Engineer: The target is a YdcF family protein from Myxococcota: MSRAMGVCVLGCRAGSAALARRAHAASAAFVARGASLAVACGGRAWGGCVEADEIARMMRDDGVPASAIVRERCSLDTRDNARFAAALLARRGVSRVLVVTCTWHLPRAVRLFRATGLEVEGCAVDPPSPTPLQKAYWRGREWISSMNEARKPVRIL

The starting minibinder is: MSKKEKKKKITKRLRELYKYLDESDPTPNEQFEILVEIYARDYGVSKDFVLKILIDVRKEFRKKK

Structure prediction before any mutation:
Amino acid sequence: MSRAMGVCVLGCRAGSAALARRAHAASAAFVARGASLAVACGGRAWGGCVEADEIARMMRDDGVPASAIVRERCSLDTRDNARFAAALLARRGVSRVLVVTCTWHLPRAVRLFRATGLEVEGCAVDPPSPTPLQKAYWRGREWISSMNEARKPVRIL
Amino acid sequence: MSKKEKKKKITKRLRELYKYLDESDPTPNEQFEILVEIYARDYGVSKDFVLKILIDVRKEFRKKK
């Protein structure tokens, strides 16, 4: 516990149960790990609500100090999430991070965050009872995204 | 990839981002600095090249308000 730790929460559709589960899990992890910084990731908006802003609001409601939360509002995909969060963390002297996202997404997210040079742990957040068809659909989407990302370098700083 | 193609792709991505920006809760300048650095690296162009595109896209969205 000698190095400062950050928590990075990856956005998805604002107003969704999935986003809420991620935000609340991130708040719990922030406390449990004694983290010094939270990065709420995602620049897309749904009904006027930016992903990062909604995550930050929920984490504040859970008791995470507003001063510890950075809203990362410039990313449009997971590759952006990793690179923008890594740059924000580096500017604050944080090199170790817990990445919070859903189980299906987590392997790709961790891989991308590690490629930026961060020391990374994953925190998977599941829906309560996903159907087999939902699982297959999510795996298919992650496979396609991974294929596309393999053709692009991920390097920052 | 030509500079013309690079400019087209960078412009498209910045236009997509600006669809979501809300001036009432503005994004800190720090994040735009990082964005310019990242996009310059991604496309193998100078920071000035990306910055000029960013300024142009921002002007587009100001005119539509």

Analyst: Every structure and every effect on binding here is a computational prediction, not a measurement.

Engineer: Describe how the binder's D25->W variant binds compared with the starting design.

Analyst: It is predicted to bind more weakly. Binder loop residue D25 forms a salt bridge with target R71 and a backbone hydrogen bond to R73, though it sits near the like charge of target D53. Tryptophan rests against D53 but gives up those polar links, and binder R13 slips off target L76. Relieving the repulsion apparently does not repay the losses, so the start remains the incumbent.

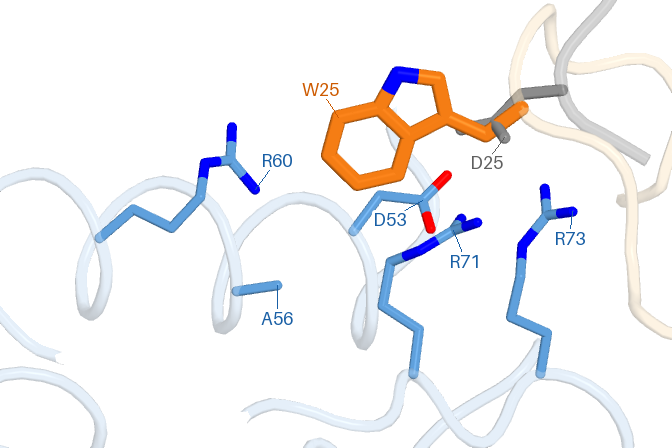
Binder D25->W near target D53, R71 and R73, with the old side chain gray, the new one orange and target residues blue. Here and below, any dashes link polar atoms that lie close in one sampled model; only those that persist from model to model count as bonds in the text.

Engineer: Does R41->M represent an improvement?

Analyst: No, predicted binding is about the same, and R41 stays. This arginine in the binder's second helix only grazes target R155 and L157. Methionine packs against both, but the added contact brings no clear benefit.

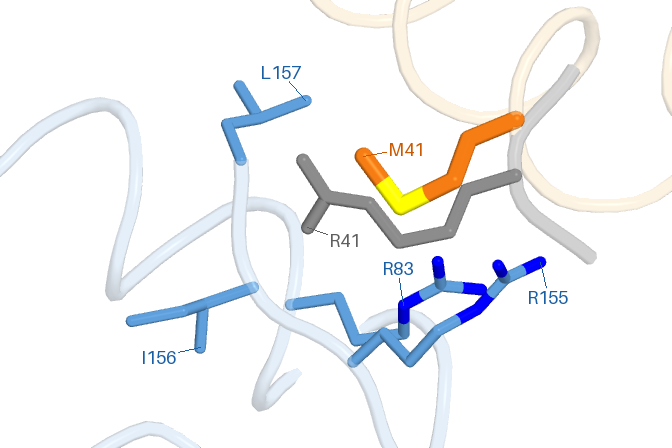
Binder R41->M beside target R155, I156 and L157.

Engineer: Does Y20->L help or hurt?

Analyst: It hurts, in the prediction. Y20, in the binder's loop, lies across target G43, R44, A45 and L76 and hydrogen-bonds to R44. Leucine keeps only the packing against R44, and binder E16 loses its salt bridge to that arginine. The cost may come from this wider disturbance around R44, rather than from the missing ring alone.

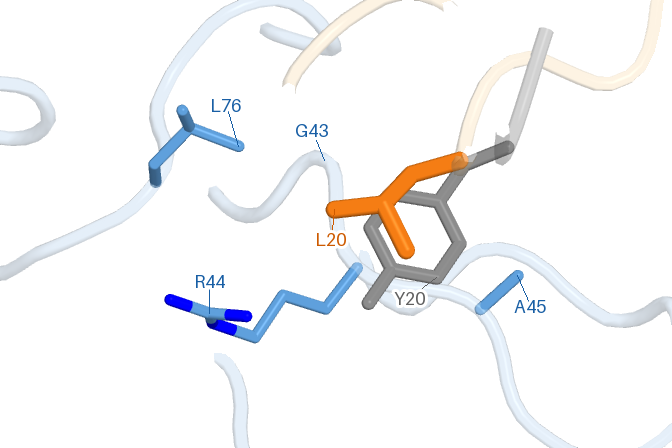
Binder Y20->L beside target G43, R44, A45 and L76.

Engineer: Tell me if E30->D compromises binding.

Analyst: Yes, modelled binding is compromised. E30, in the binder's second helix, packs against target L88 and R91 and forms salt bridges with R91 and R92. Aspartate still pairs with R92 and touches R91, adding a backbone hydrogen bond there, but loses the R91 salt bridge and the L88 contact. Elsewhere, binder P26 gains a backbone hydrogen bond to target R71, while binder R13 loses its bridge to target D77. Since the charge is unchanged, glutamate's extra reach probably matters.

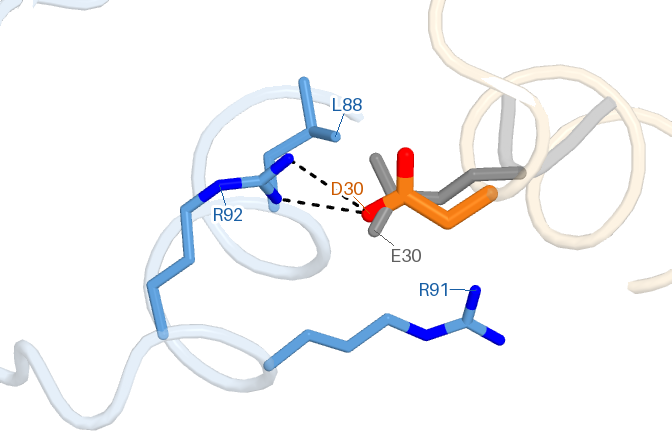
Binder E30->D beside target L88, R91 and R92.

Engineer: How does the variant with D25->Y and T27->D compare with the incumbent?

Analyst: It is expected to bind more weakly. The binder's loop loses the salt bridge from D25 to target R71 and the hydrogen bonds from D25 and T27 to target R73. The new tyrosine merely brushes target R71, and the new aspartate V70. Binder Y20 trades its hydrogen bond to target R44 for a backbone one to R73, and both it and binder R13 leave target L76. Lost polar anchoring is a plausible cause, though the mutations' shares cannot be separated.

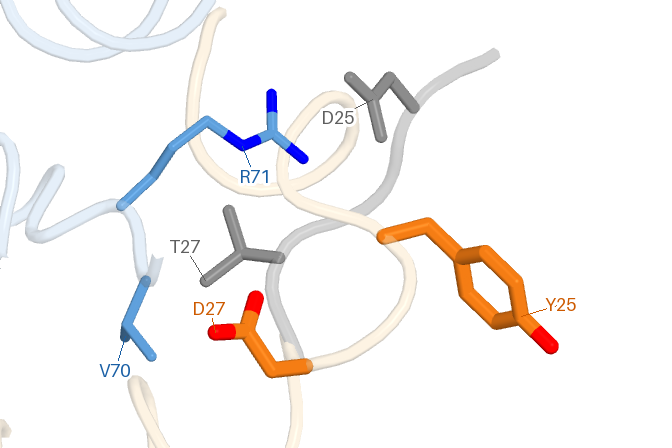
Binder D25->Y and T27->D near target V70 and R71, with the old binder laid onto the new pose.

Engineer: Is D42->Y an improvement?

Analyst: No, it is a predicted regression. D42, in the binder's second helix, forms salt bridges with target R79 and R83. Tyrosine only leans against R83, and a neutral ring seems a poor substitute for a negative charge beside these arginines.

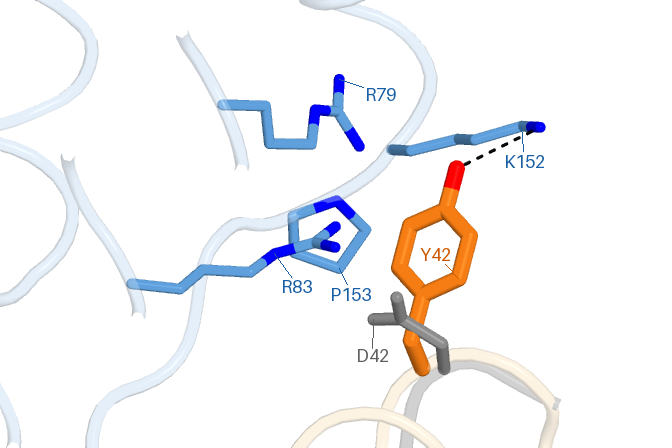
Binder D42->Y beside target R79 and R83.

Engineer: Do T27->N and I38->F together help or hurt?

Analyst: Neither, by the prediction, so the incumbent stands. In the binder's loop, asparagine loses threonine's hydrogen bond to target R73 and finds no lasting partner. In the second helix, phenylalanine packs against target R83 and F84, as isoleucine does. Binder Y20 also lets go of target R44, and binder R13 of target L76. Both mutations could be neutral, or their effects could cancel.

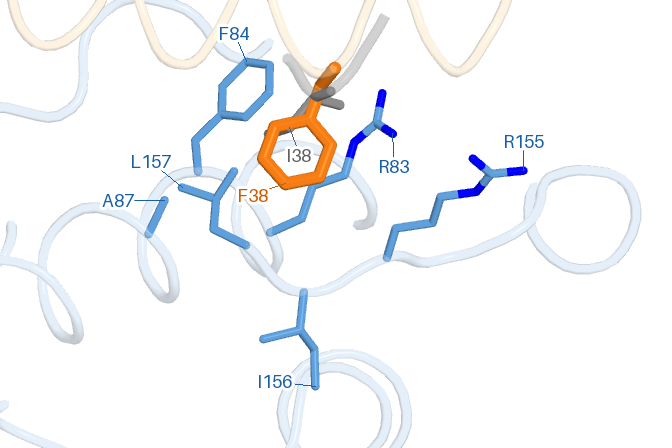
Binder I38->F, from the paired variant, near target R83, F84, A87 and I156.

Engineer: Tell me if Q31->Y compromises binding.

Analyst: Yes, predicted binding is far worse. Q31, in the binder's second helix, hydrogen-bonds to the backbone of target R71 and R73 and packs against E72. With tyrosine, the binder cannot be placed reliably, so there are no new contacts to interpret. A slim amide probably fits this stretch of backbone in a way a bulky ring cannot.

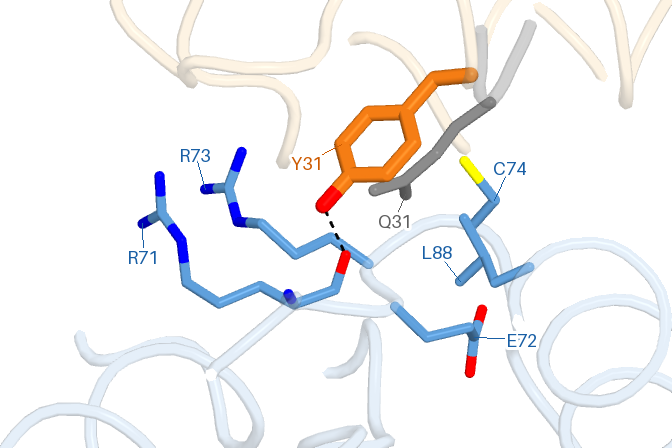
Binder Q31->Y with target R71, E72, R73, C74 and L88.

Engineer: Describe how the variant with P26->D and E37->P binds.

Analyst: More weakly than the incumbent, as modelled. Binder P26 in the loop only skims target R73, and binder E37 in the second helix only skims target R91. Neither replacement holds a contact. Binder Y20 shifts toward target G48, V50 and R73, and both it and binder E16 lose target R44. Removing a proline can loosen a loop, and adding one can distort a helix, so either mutation might act through the binder's shape.

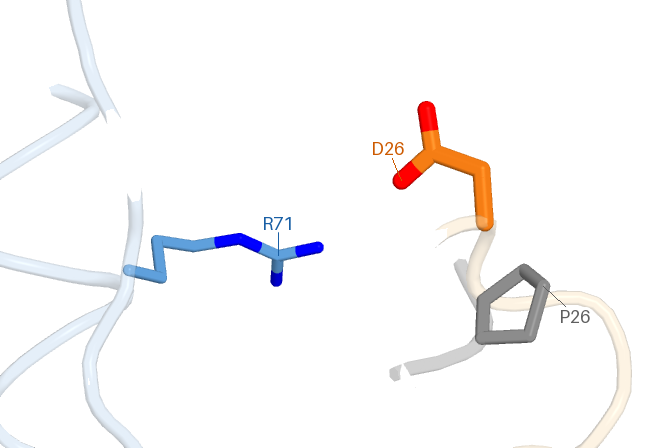
Binder P26->D near target R71, with the old binder laid onto the new pose.

Engineer: Does Y20->Q with T27->Q improve binding?

Analyst: No, the prediction is a regression. In the binder's loop, Q20 still touches target R44 and A45 but lacks tyrosine's hydrogen bond to R44 and its packing against G43 and L76. Binder Q27 makes only glancing contact with target R73 and C74, where threonine hydrogen-bonds to R73. Either set of losses could be responsible.

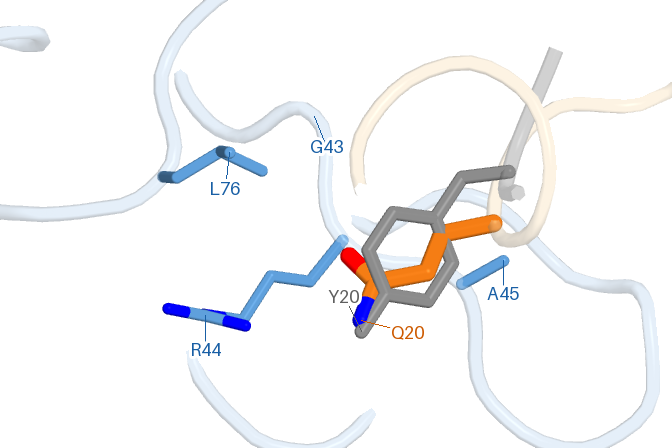
Binder Y20->Q beside target G43, R44, A45 and L76.

Engineer: Does S24->D help or hurt?

Analyst: Neither: computed binding is about level, and the mutation is not kept. Neither residue at this binder loop position holds on to the target, but the neighbours rearrange. Binder D25 moves away from target D53 and exchanges its R71 salt bridge and R73 backbone hydrogen bond for a salt bridge with R73, which binder P26 now packs against. It looks like an even trade.

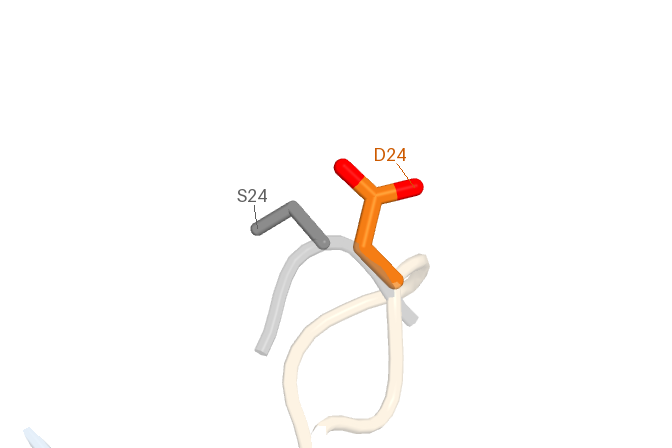
Binder S24->D, with no target residue close enough to be drawn.

Engineer: Tell me if E16->Q with I34->M compromises binding.

Analyst: Yes, it is predicted to. E16, in the binder's first helix, pairs with target R44 and packs against L76, whereas neutral glutamine hardly reaches L76 and makes no salt bridge. In the second helix, methionine keeps isoleucine's contacts with target F84, A87 and L88 but loses R91. Binder R13 also leaves target L76, and binder Y20 loses its hydrogen bond to target R44. The missing charge is a reasonable suspect, but the methionine may contribute.

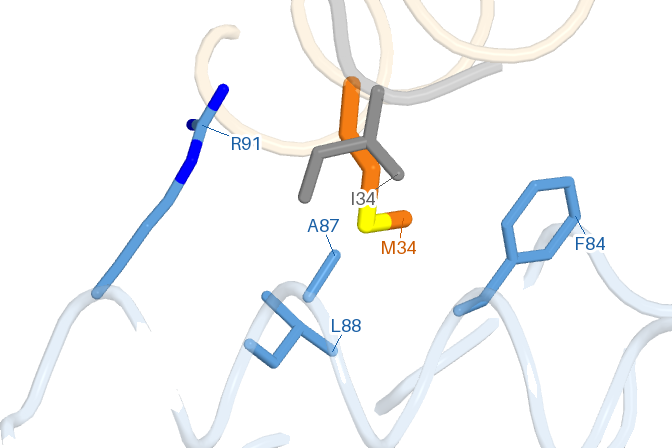
Binder I34->M beside target F84, A87, L88 and R91.

Engineer: How does I38->F alone compare with the incumbent?

Analyst: It is predicted to bind more tightly and becomes the new incumbent. Both side chains pack against target R83 and F84 from the binder's second helix, but a flat ring may fit better against an arginine and another aromatic ring. Binder F32 also gains contact with target C74, while binder E30 stops packing against target R91. The level result with T27->N now suggests that asparagine offsets this benefit.

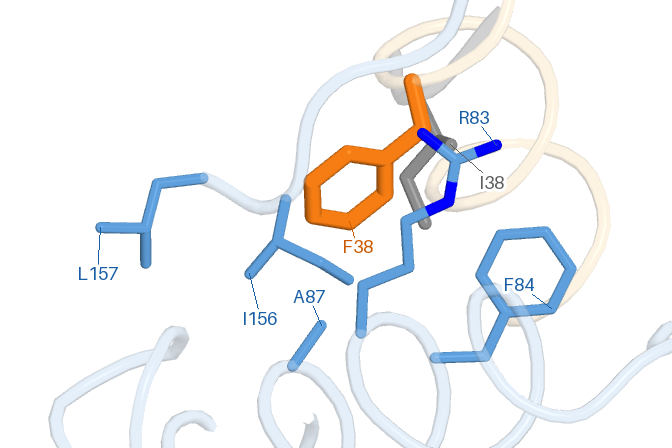
Binder I38->F near target R83, F84, A87, I156 and L157.

Engineer: With F38 in place, is L17->I an improvement?

Analyst: No, a computed regression, so L17 stays. In the binder's first helix, either residue packs against target C74 and L76. Binder F32 loses target C74, while binder E30 and R41 gain packing against target R91 and L157, respectively. These contacts do not clearly explain the result. Isoleucine branches closer to the backbone and may suit this helical position less well.

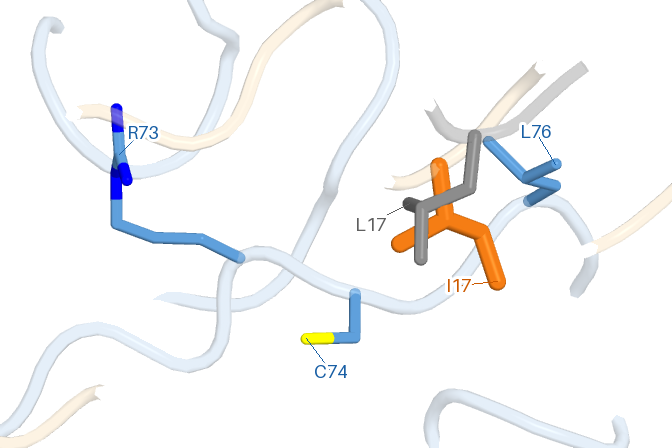
Binder L17->I beside target R73, C74 and L76.

Engineer: Do Y20->G and L35->V together help or hurt?

Analyst: They help, according to the prediction, and both join F38 in the incumbent. In the binder's loop, glycine gives up tyrosine's hydrogen bond to target R44 and its packing against R44, A45 and L76, and only brushes A45, G48 and V50. In the second helix, valine keeps leucine's contacts with target C74 and F84. Binder F32 loses target C74, and binder R13 comes near the like charge of target R83. The contacts do not account for the gain. Glycine might ease the loop, or valine might seat the helix better, but neither can be credited alone.

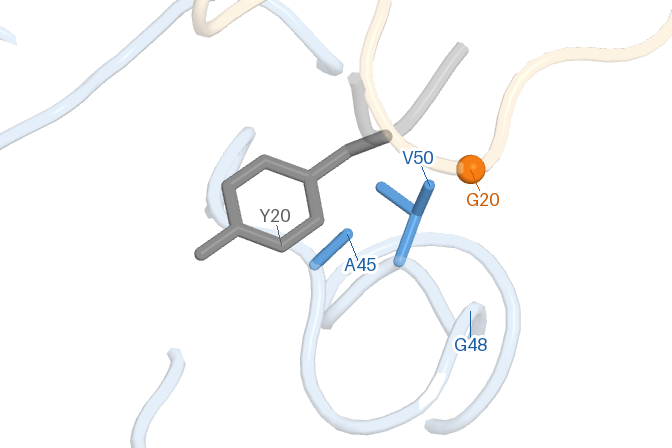
Binder Y20->G near target A45, G48 and V50, with the old binder laid onto the new pose.

Engineer: Tell me if K9->E with Q31->E compromises binding.

Analyst: Yes, expected binding is weaker, and neither is kept. Position 9, in the binder's first helix, makes no lasting target contact with either charge. In the incumbent, binder Q31 hydrogen-bonds to the backbone of target R71 and R73 and packs against E72 and L88. Glutamate keeps the R73 bond and adds a salt bridge there, but loses the rest. Binder T27 also loses its bond to target R73, while binder E30 regains packing against target R91. Together with Q31->Y, this suggests the site prefers an amide that can both donate and accept hydrogen bonds, although K9->E may share the blame.

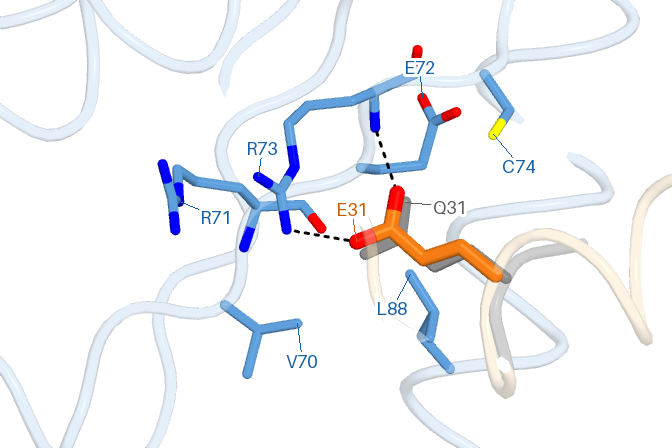
Binder Q31->E beside target R71, E72, R73 and L88.

Engineer: Which design is best overall?

Analyst: The one carrying Y20->G, L35->V and I38->F. It is predicted to bind far better than the start, and its interface is modelled with confidence.

Its sequence is: MSKKEKKKKITKRLRELYKGLDESDPTPNEQFEIVVEFYARDYGVSKDFVLKILIDVRKEFRKKK

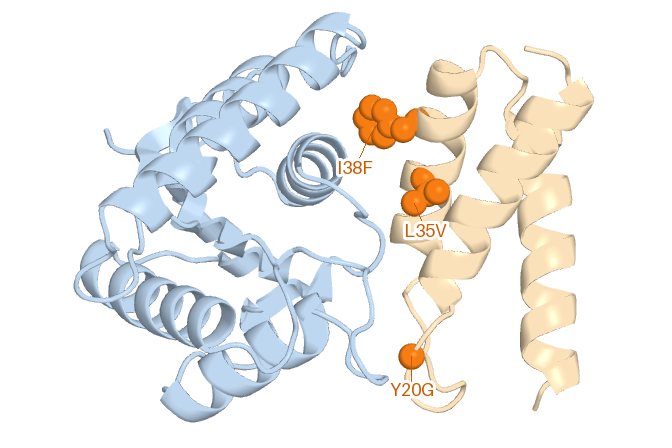
The whole final complex, with the target pale blue, the binder pale orange and side chains that differ from the start as orange spheres.

Engineer: What does this target want from a binder?

Analyst: The predictions favor a hydrophobic centre with polar anchors around it. Binder L17 covers target C74 and L76, while binder I34, V35 and F38 gather around target F84. Phenylalanine at 38 is the only gain traced to a single mutation, and in the final design it also reaches target I156, whose backbone hydrogen-bonds to binder R41. Glycine at 20 and valine at 35 are supported only as a pair.

Along target R71 to R73, the predictions favor binder glutamine at 31, aspartate at 25 and probably threonine at 27. Elsewhere, they favor acids facing the target's arginines: binder E30, with its full reach, at R91 and R92, binder D42 at R79 and R83, and, less certainly, binder E16 at R44. Salt bridges from binder E33 to target R91 and binder R13 to target D80 persist, though no variant probes them.

They disfavor large aromatics at binder positions 25, 42 and especially 31, a shorter acid at 30, isoleucine at 17 and leucine at 20. Removing the loop's proline while adding one to the second helix also fares worse, even though those positions scarcely meet the target.